Researcher: The target is NrdH-redoxin from Bacillales: MSSSKKIVLWSRKGCQACQELKAFLAEKGYSYENVDVEGRDYLRDILELKYGVRHVPVVEIGSHGIYEGITDSDFARIERLLSGSERSGGES

The starting nanobody, numbered sequentially along its chain, is: QLQLVESGGGLVQAGGSLRLSCTASGSTKMMGWFRQGPGKEREFVAYILISVGRIYYADSVKGRFTISRDNAKNTLYLQMNSLKSEDTAVYYCAADALYPDNYDVWGKGTRVTVSS

Modeller: All structures and binding changes here are computed predictions, unconfirmed by measurement.

Researcher: The first trial is R54I/D104E. The binder's Arg54 forms a salt bridge with target Glu60, rests against Tyr67 and lies near the like-charged Lys50. Its Asp104 pairs with target Arg40 and hydrogen-bonds to Tyr42. What happens?

Modeller: Predicted affinity falls sharply, and no reliable pose emerges. Isoleucine cannot keep the salt bridge, and the longer glutamate may fit poorly, but either swap could be responsible.

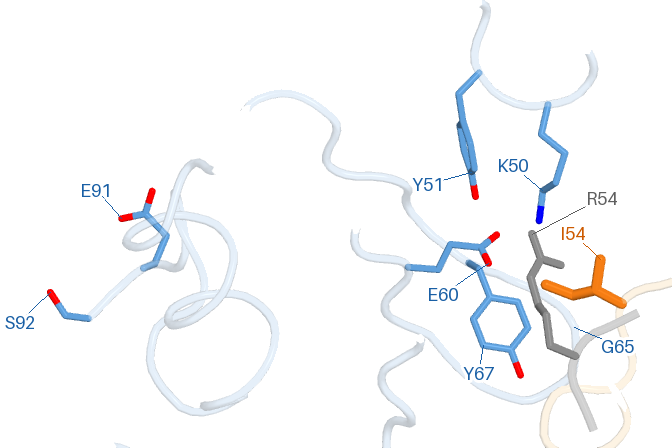
R54I is shown near target Lys50, Glu60 and Tyr67, with the old side chain gray, the new one orange and target residues blue. Throughout, dashed lines are the polar contacts of just the one model drawn; only those that persist from model to model count as bonds in the text.

Researcher: Back on the starting design, what about D104W, replacing the aspartate that meets target Arg40 and Tyr42?

Modeller: The variant is predicted to bind worse. Its placement is uncertain, but a bulky, neutral ring probably makes a poor substitute for a small acid beside arginine.

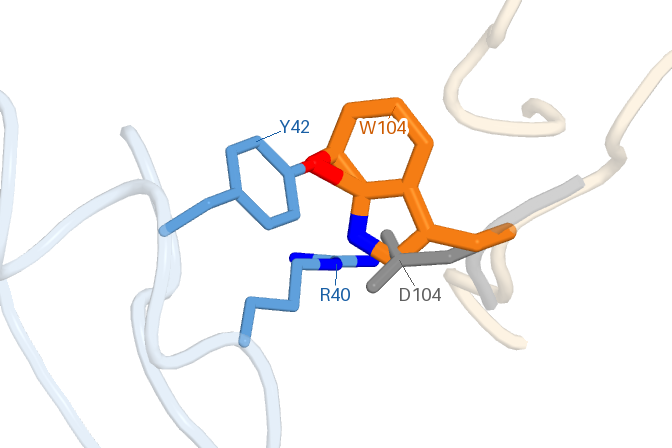
D104W is shown with target Arg40 and Tyr42.

Researcher: Next is V52E/R54M. The binder's Val52 touches target Glu33 and bonds through its backbone to Lys6, while Arg54 pairs with target Glu60.

Modeller: The predicted effect is strongly negative, leaving the starting design in place. There is no dependable pose to inspect. The new glutamate may repel target Glu33, and methionine gives up a salt bridge, though their effects cannot be separated.

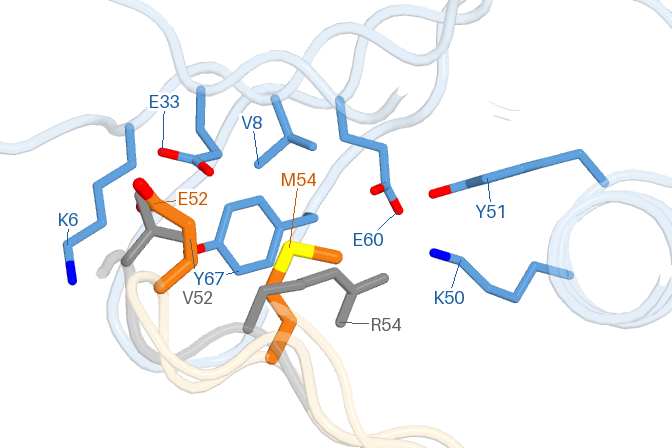
V52E/R54M is shown with target Lys6, Glu33, Glu60 and Tyr67.

Researcher: And N102E? The binder's Asn102 only grazes target Arg40.

Modeller: Predicted affinity is essentially unchanged, and the swap is not kept. Glu102 finds no lasting partner on the target, which may be why the added charge makes little difference.

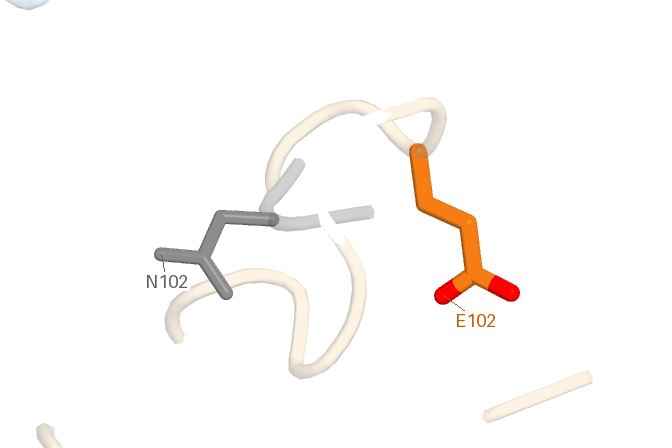
N102E is shown with the old binder laid onto the new pose and no target residue close enough to draw.

Researcher: What does R54Y do to the position that faces target Lys50, Glu60 and Tyr67?

Modeller: Predicted affinity rises, making this the best design so far. Tyr54 hydrogen-bonds to target Lys50 and Glu60 and lies against Tyr67. The pose shifts: binder Met30 reaches target Leu43, and binder Tyr47 trades target Tyr42 and Leu43 for Trp10. Replacing charge repulsion with a hydrogen bond may help in this setting, although the wider rearrangement could matter as much.

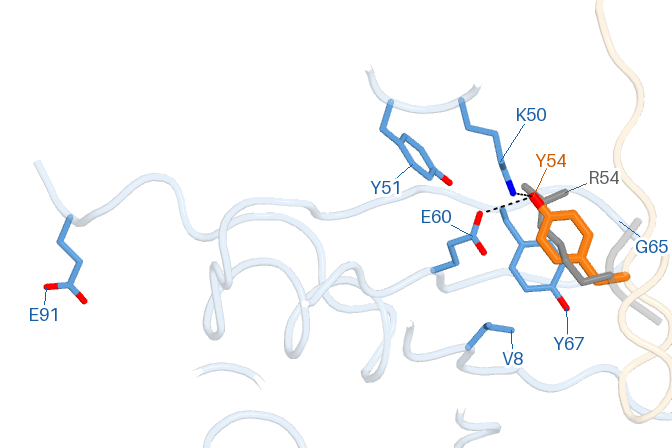
R54Y is shown with target Lys50, Glu60 and Tyr67.

Researcher: With Tyr54 carried forward, the next trial is M30R, replacing the methionine that touches target Leu43.

Modeller: This variant is predicted to bind far worse. Its contacts cannot be assigned with confidence. Arginine's charge may be hard to accommodate with the rest of the binder as it stands, but the cause is unclear.

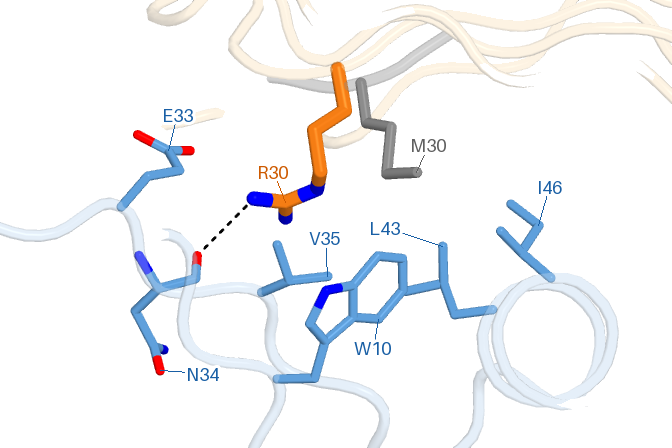
M30R is shown with target Glu33, Val35 and Leu43.

Researcher: How about Y54L? The binder's tyrosine bonds to target Lys50 and Glu60 and leans on Tyr67.

Modeller: Predicted affinity decreases. Leu54 sits against target Val8, Glu60 and Tyr67 in a shifted pose, and binder Tyr47 loses its hydrogen bond to target Lys50. Leucine's side chain cannot hydrogen-bond, which suggests that filling this partly charged site is not enough.

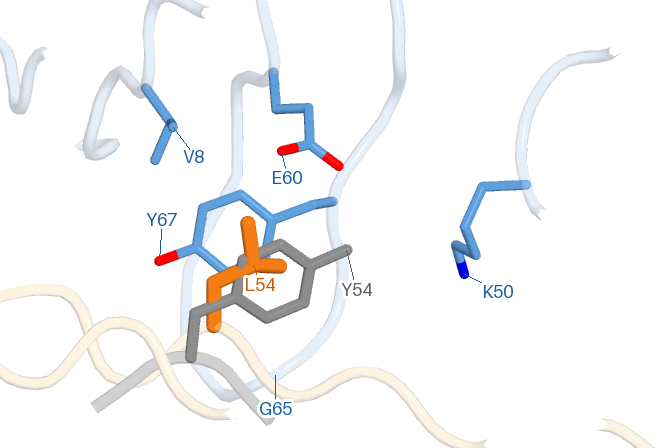
Y54L is shown with target Val8, Lys50, Glu60 and Tyr67.

Researcher: Y54Q/D104R changes that same tyrosine along with binder Asp104, which now touches target Arg40 and Tyr42 and bonds to the backbone of Asp41.

Modeller: Predicted affinity falls steeply, with no trustworthy pose. Arg104 would put a positive charge beside target Arg40, and glutamine lacks tyrosine's broad ring. Either or both could contribute.

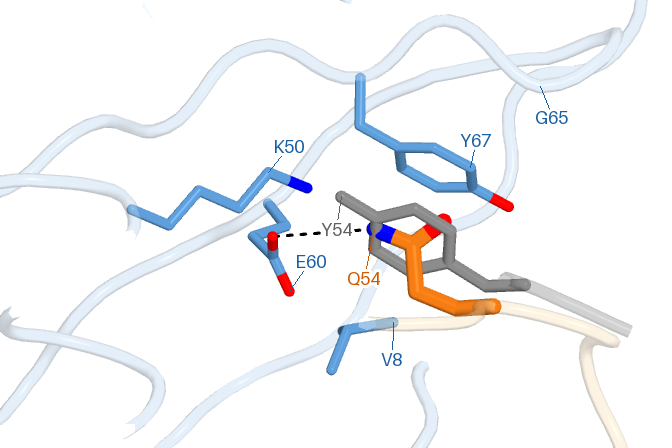
Y54Q is shown with target Lys50, Glu60 and Tyr67.

Researcher: What follows from Y56N? In the best design so far, binder Tyr56 rests against target Lys50.

Modeller: The predicted effect is large and negative. The new arrangement is unresolved, but asparagine is probably too small and polar to replace the surface that the aromatic ring supplies.

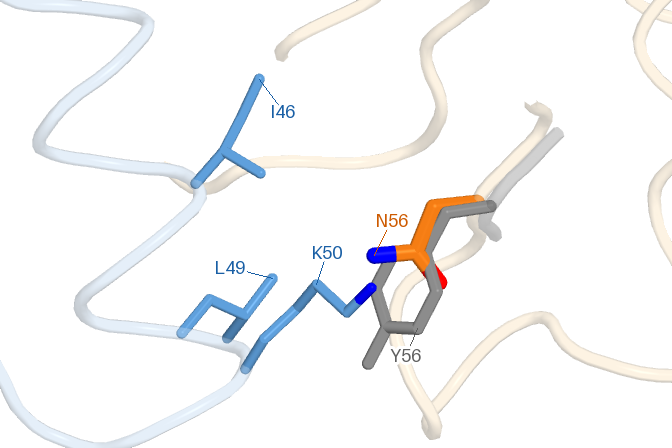
Y56N is shown with target Ile46, Leu49 and Lys50.

Researcher: Then comes S51R/Y54H. Binder Ser51 hydrogen-bonds to target Glu33, and Tyr54 to target Lys50 and Glu60.

Modeller: The pair is predicted to bind worse. Arg51 gains a salt bridge to Glu33, and His54 keeps tyrosine's hydrogen-bond partners, so the local contacts do not explain the result. Elsewhere, binder Tyr47 loses its bond to target Lys50 and binder Leu49 loses touch with target Glu33, though other packing appears. Neither swap can be singled out.

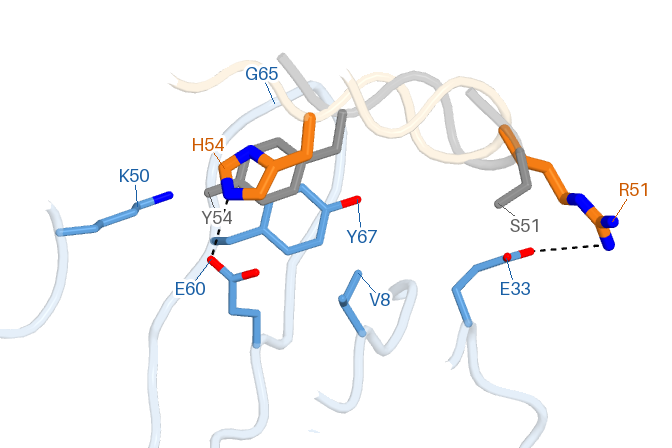
S51R/Y54H is shown with target Glu33, Lys50, Glu60 and Tyr67.

Researcher: What about L49N? The binder's Leu49 lies across target Val8, Glu33 and Val35.

Modeller: Predicted affinity decreases greatly, so the design with R54Y alone stays ahead. No pose is well supported. The target's valines form a greasy patch on its strands, which likely suits leucine much better than a polar amide.

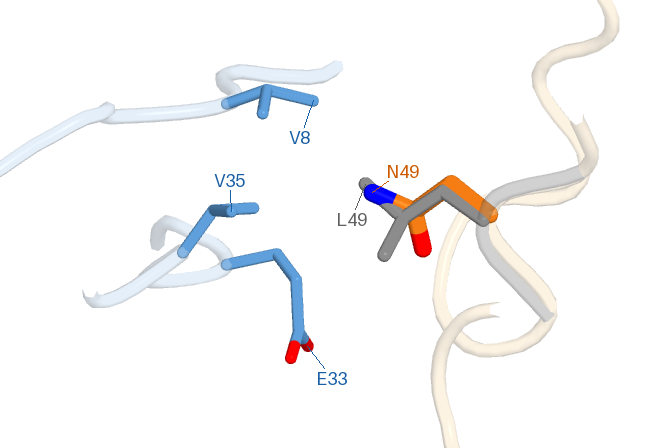
L49N is shown with target Val8, Glu33 and Val35, the variant laid onto the earlier design's pose.

Researcher: The next trial is M30R/D96E. Binder Met30 touches target Leu43, while binder Asp96 forms a salt bridge with target Arg40 and a backbone hydrogen bond to Tyr42.

Modeller: Predicted affinity increases, and this becomes the best design so far. Arg30 touches target Leu43 and hydrogen-bonds to Tyr42, despite lying near Arg40. Glu96 keeps the salt bridge, binder Asn102 gains contact with target Asp36, and binder Asp104 bonds to target Tyr42.

Since M30R alone is strongly unfavorable on the same parent, D96E makes the difference when Arg30 is present. Perhaps the longer acid better offsets the neighboring positive charges. Its effect without Arg30 is unknown.

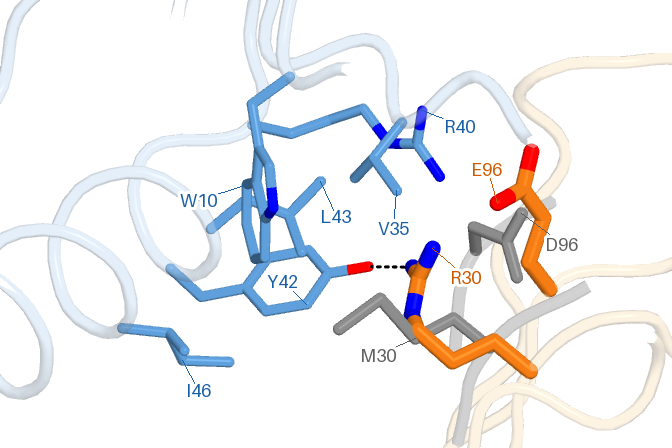
M30R/D96E is shown with target Arg40, Tyr42 and Leu43.

Researcher: Keeping both swaps, what does N102D do? Binder Asn102 now touches and hydrogen-bonds to target Asp36 and Arg40.

Modeller: The variant is predicted to bind much worse and has no convincing pose. Aspartate loses the amide's hydrogen-bond donor and may repel Asp36. The earlier N102E is probably tolerated because the position hardly engages the target in the starting design.

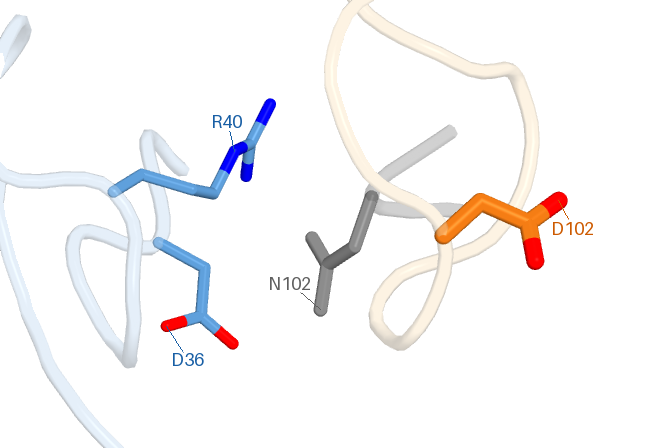
N102D is shown with target Asp36 and Arg40, the variant laid onto the earlier design's pose.

Researcher: And Y54R? Binder Tyr54 still bonds to target Lys50 and Glu60 and touches Tyr67.

Modeller: The predicted effect is positive, and the swap is kept. Arg54 regains its salt bridge to Glu60 and rests on Tyr67, still close to Lys50. Meanwhile, binder Arg30 gives up its bond to target Tyr42 for a salt bridge with Glu33, a hydrogen bond to the Asn34 backbone and contact with Val35. Those gains may explain why arginine now beats tyrosine, reversing their order in the design with Met30 and Asp96.

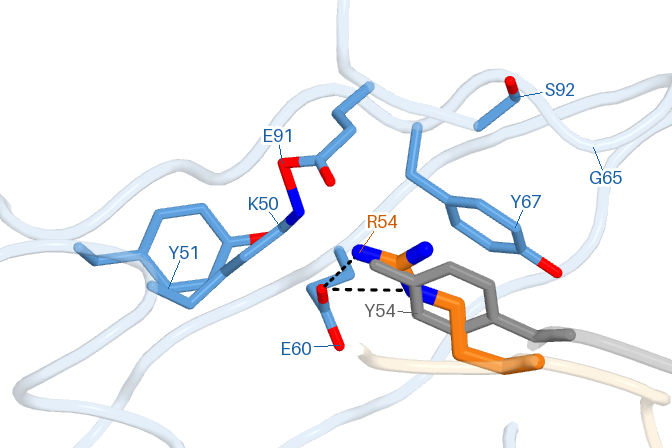
Y54R is shown with target Lys50, Glu60 and Tyr67.

Researcher: From there comes Y47T/E96N. Binder Tyr47 covers target Tyr42, Leu43 and Ile46, and Glu96 pairs with target Arg40.

Modeller: Predicted affinity falls a long way, and the binder's placement is uncertain. Threonine would cover less of the target's helix, and asparagine cannot form a salt bridge. Both losses are plausible causes.

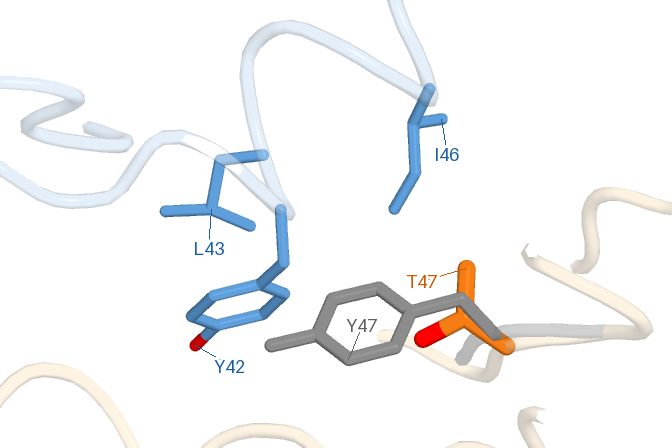
Y47T is shown with target Tyr42, Leu43 and Ile46, the variant laid onto the earlier design's pose.

Researcher: What about Y47F/R54N? Binder Tyr47 has those same helix contacts, and Arg54 meets target Glu60 and Tyr67.

Modeller: There is a large decrease in predicted affinity. Phe47 keeps the helix contacts, while Asn54 hydrogen-bonds to Glu60 and Tyr67. Losing the salt bridge and a long side chain is a plausible cause, but the missing hydroxyl at binder position 47 cannot be ruled out.

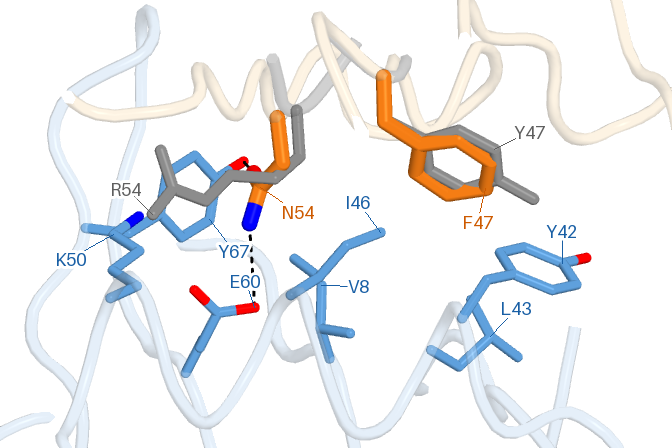
Y47F/R54N is shown with target Tyr42, Leu43, Ile46, Glu60 and Tyr67.

Researcher: Which design is best overall?

Modeller: The one carrying M30R/D96E, with position 54 back at its original arginine. It is predicted to bind far better than the start, with a confidently modelled interface. Its sequence is: QLQLVESGGGLVQAGGSLRLSCTASGSTKRMGWFRQGPGKEREFVAYILISVGRIYYADSVKGRFTISRDNAKNTLYLQMNSLKSEDTAVYYCAAEALYPDNYDVWGKGTRVTVSS

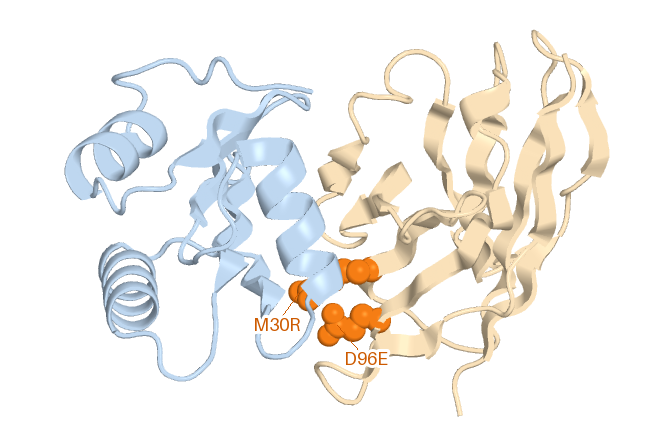
The whole final complex is shown with the target pale blue, the binder pale orange and the M30R/D96E side chains as orange spheres.

Researcher: What does this target want from a binder?

Modeller: The predictions favor an aromatic and hydrophobic center. Binder Tyr47 covers the target helix at Tyr42, Leu43 and Ile46, binder Leu49 covers target Val8 and Val35, and binder Tyr56 meets target Trp10, Ile46 and Glu60. The binder's Phe34, Phe44 and Trp106 also lie against the helix, though no trial changes them.

Around that center, they favor matched polar partners: acids at binder positions 96 and 104 for target Arg40, a neutral amide at 102 for target Asp36 and Arg40, and a large side chain at 54 that can bond to target Glu60 while resting on Tyr67. Whether arginine or tyrosine serves better there depends on the rest of the binder. Likewise, Arg30 can reach target Glu33, but is favored only alongside Glu96 in these trials.

The predictions argue against small polar replacements for binder Leu49 or Tyr56, leucine at 54, tryptophan at 104, and aspartate at 102 once that position engages target Asp36.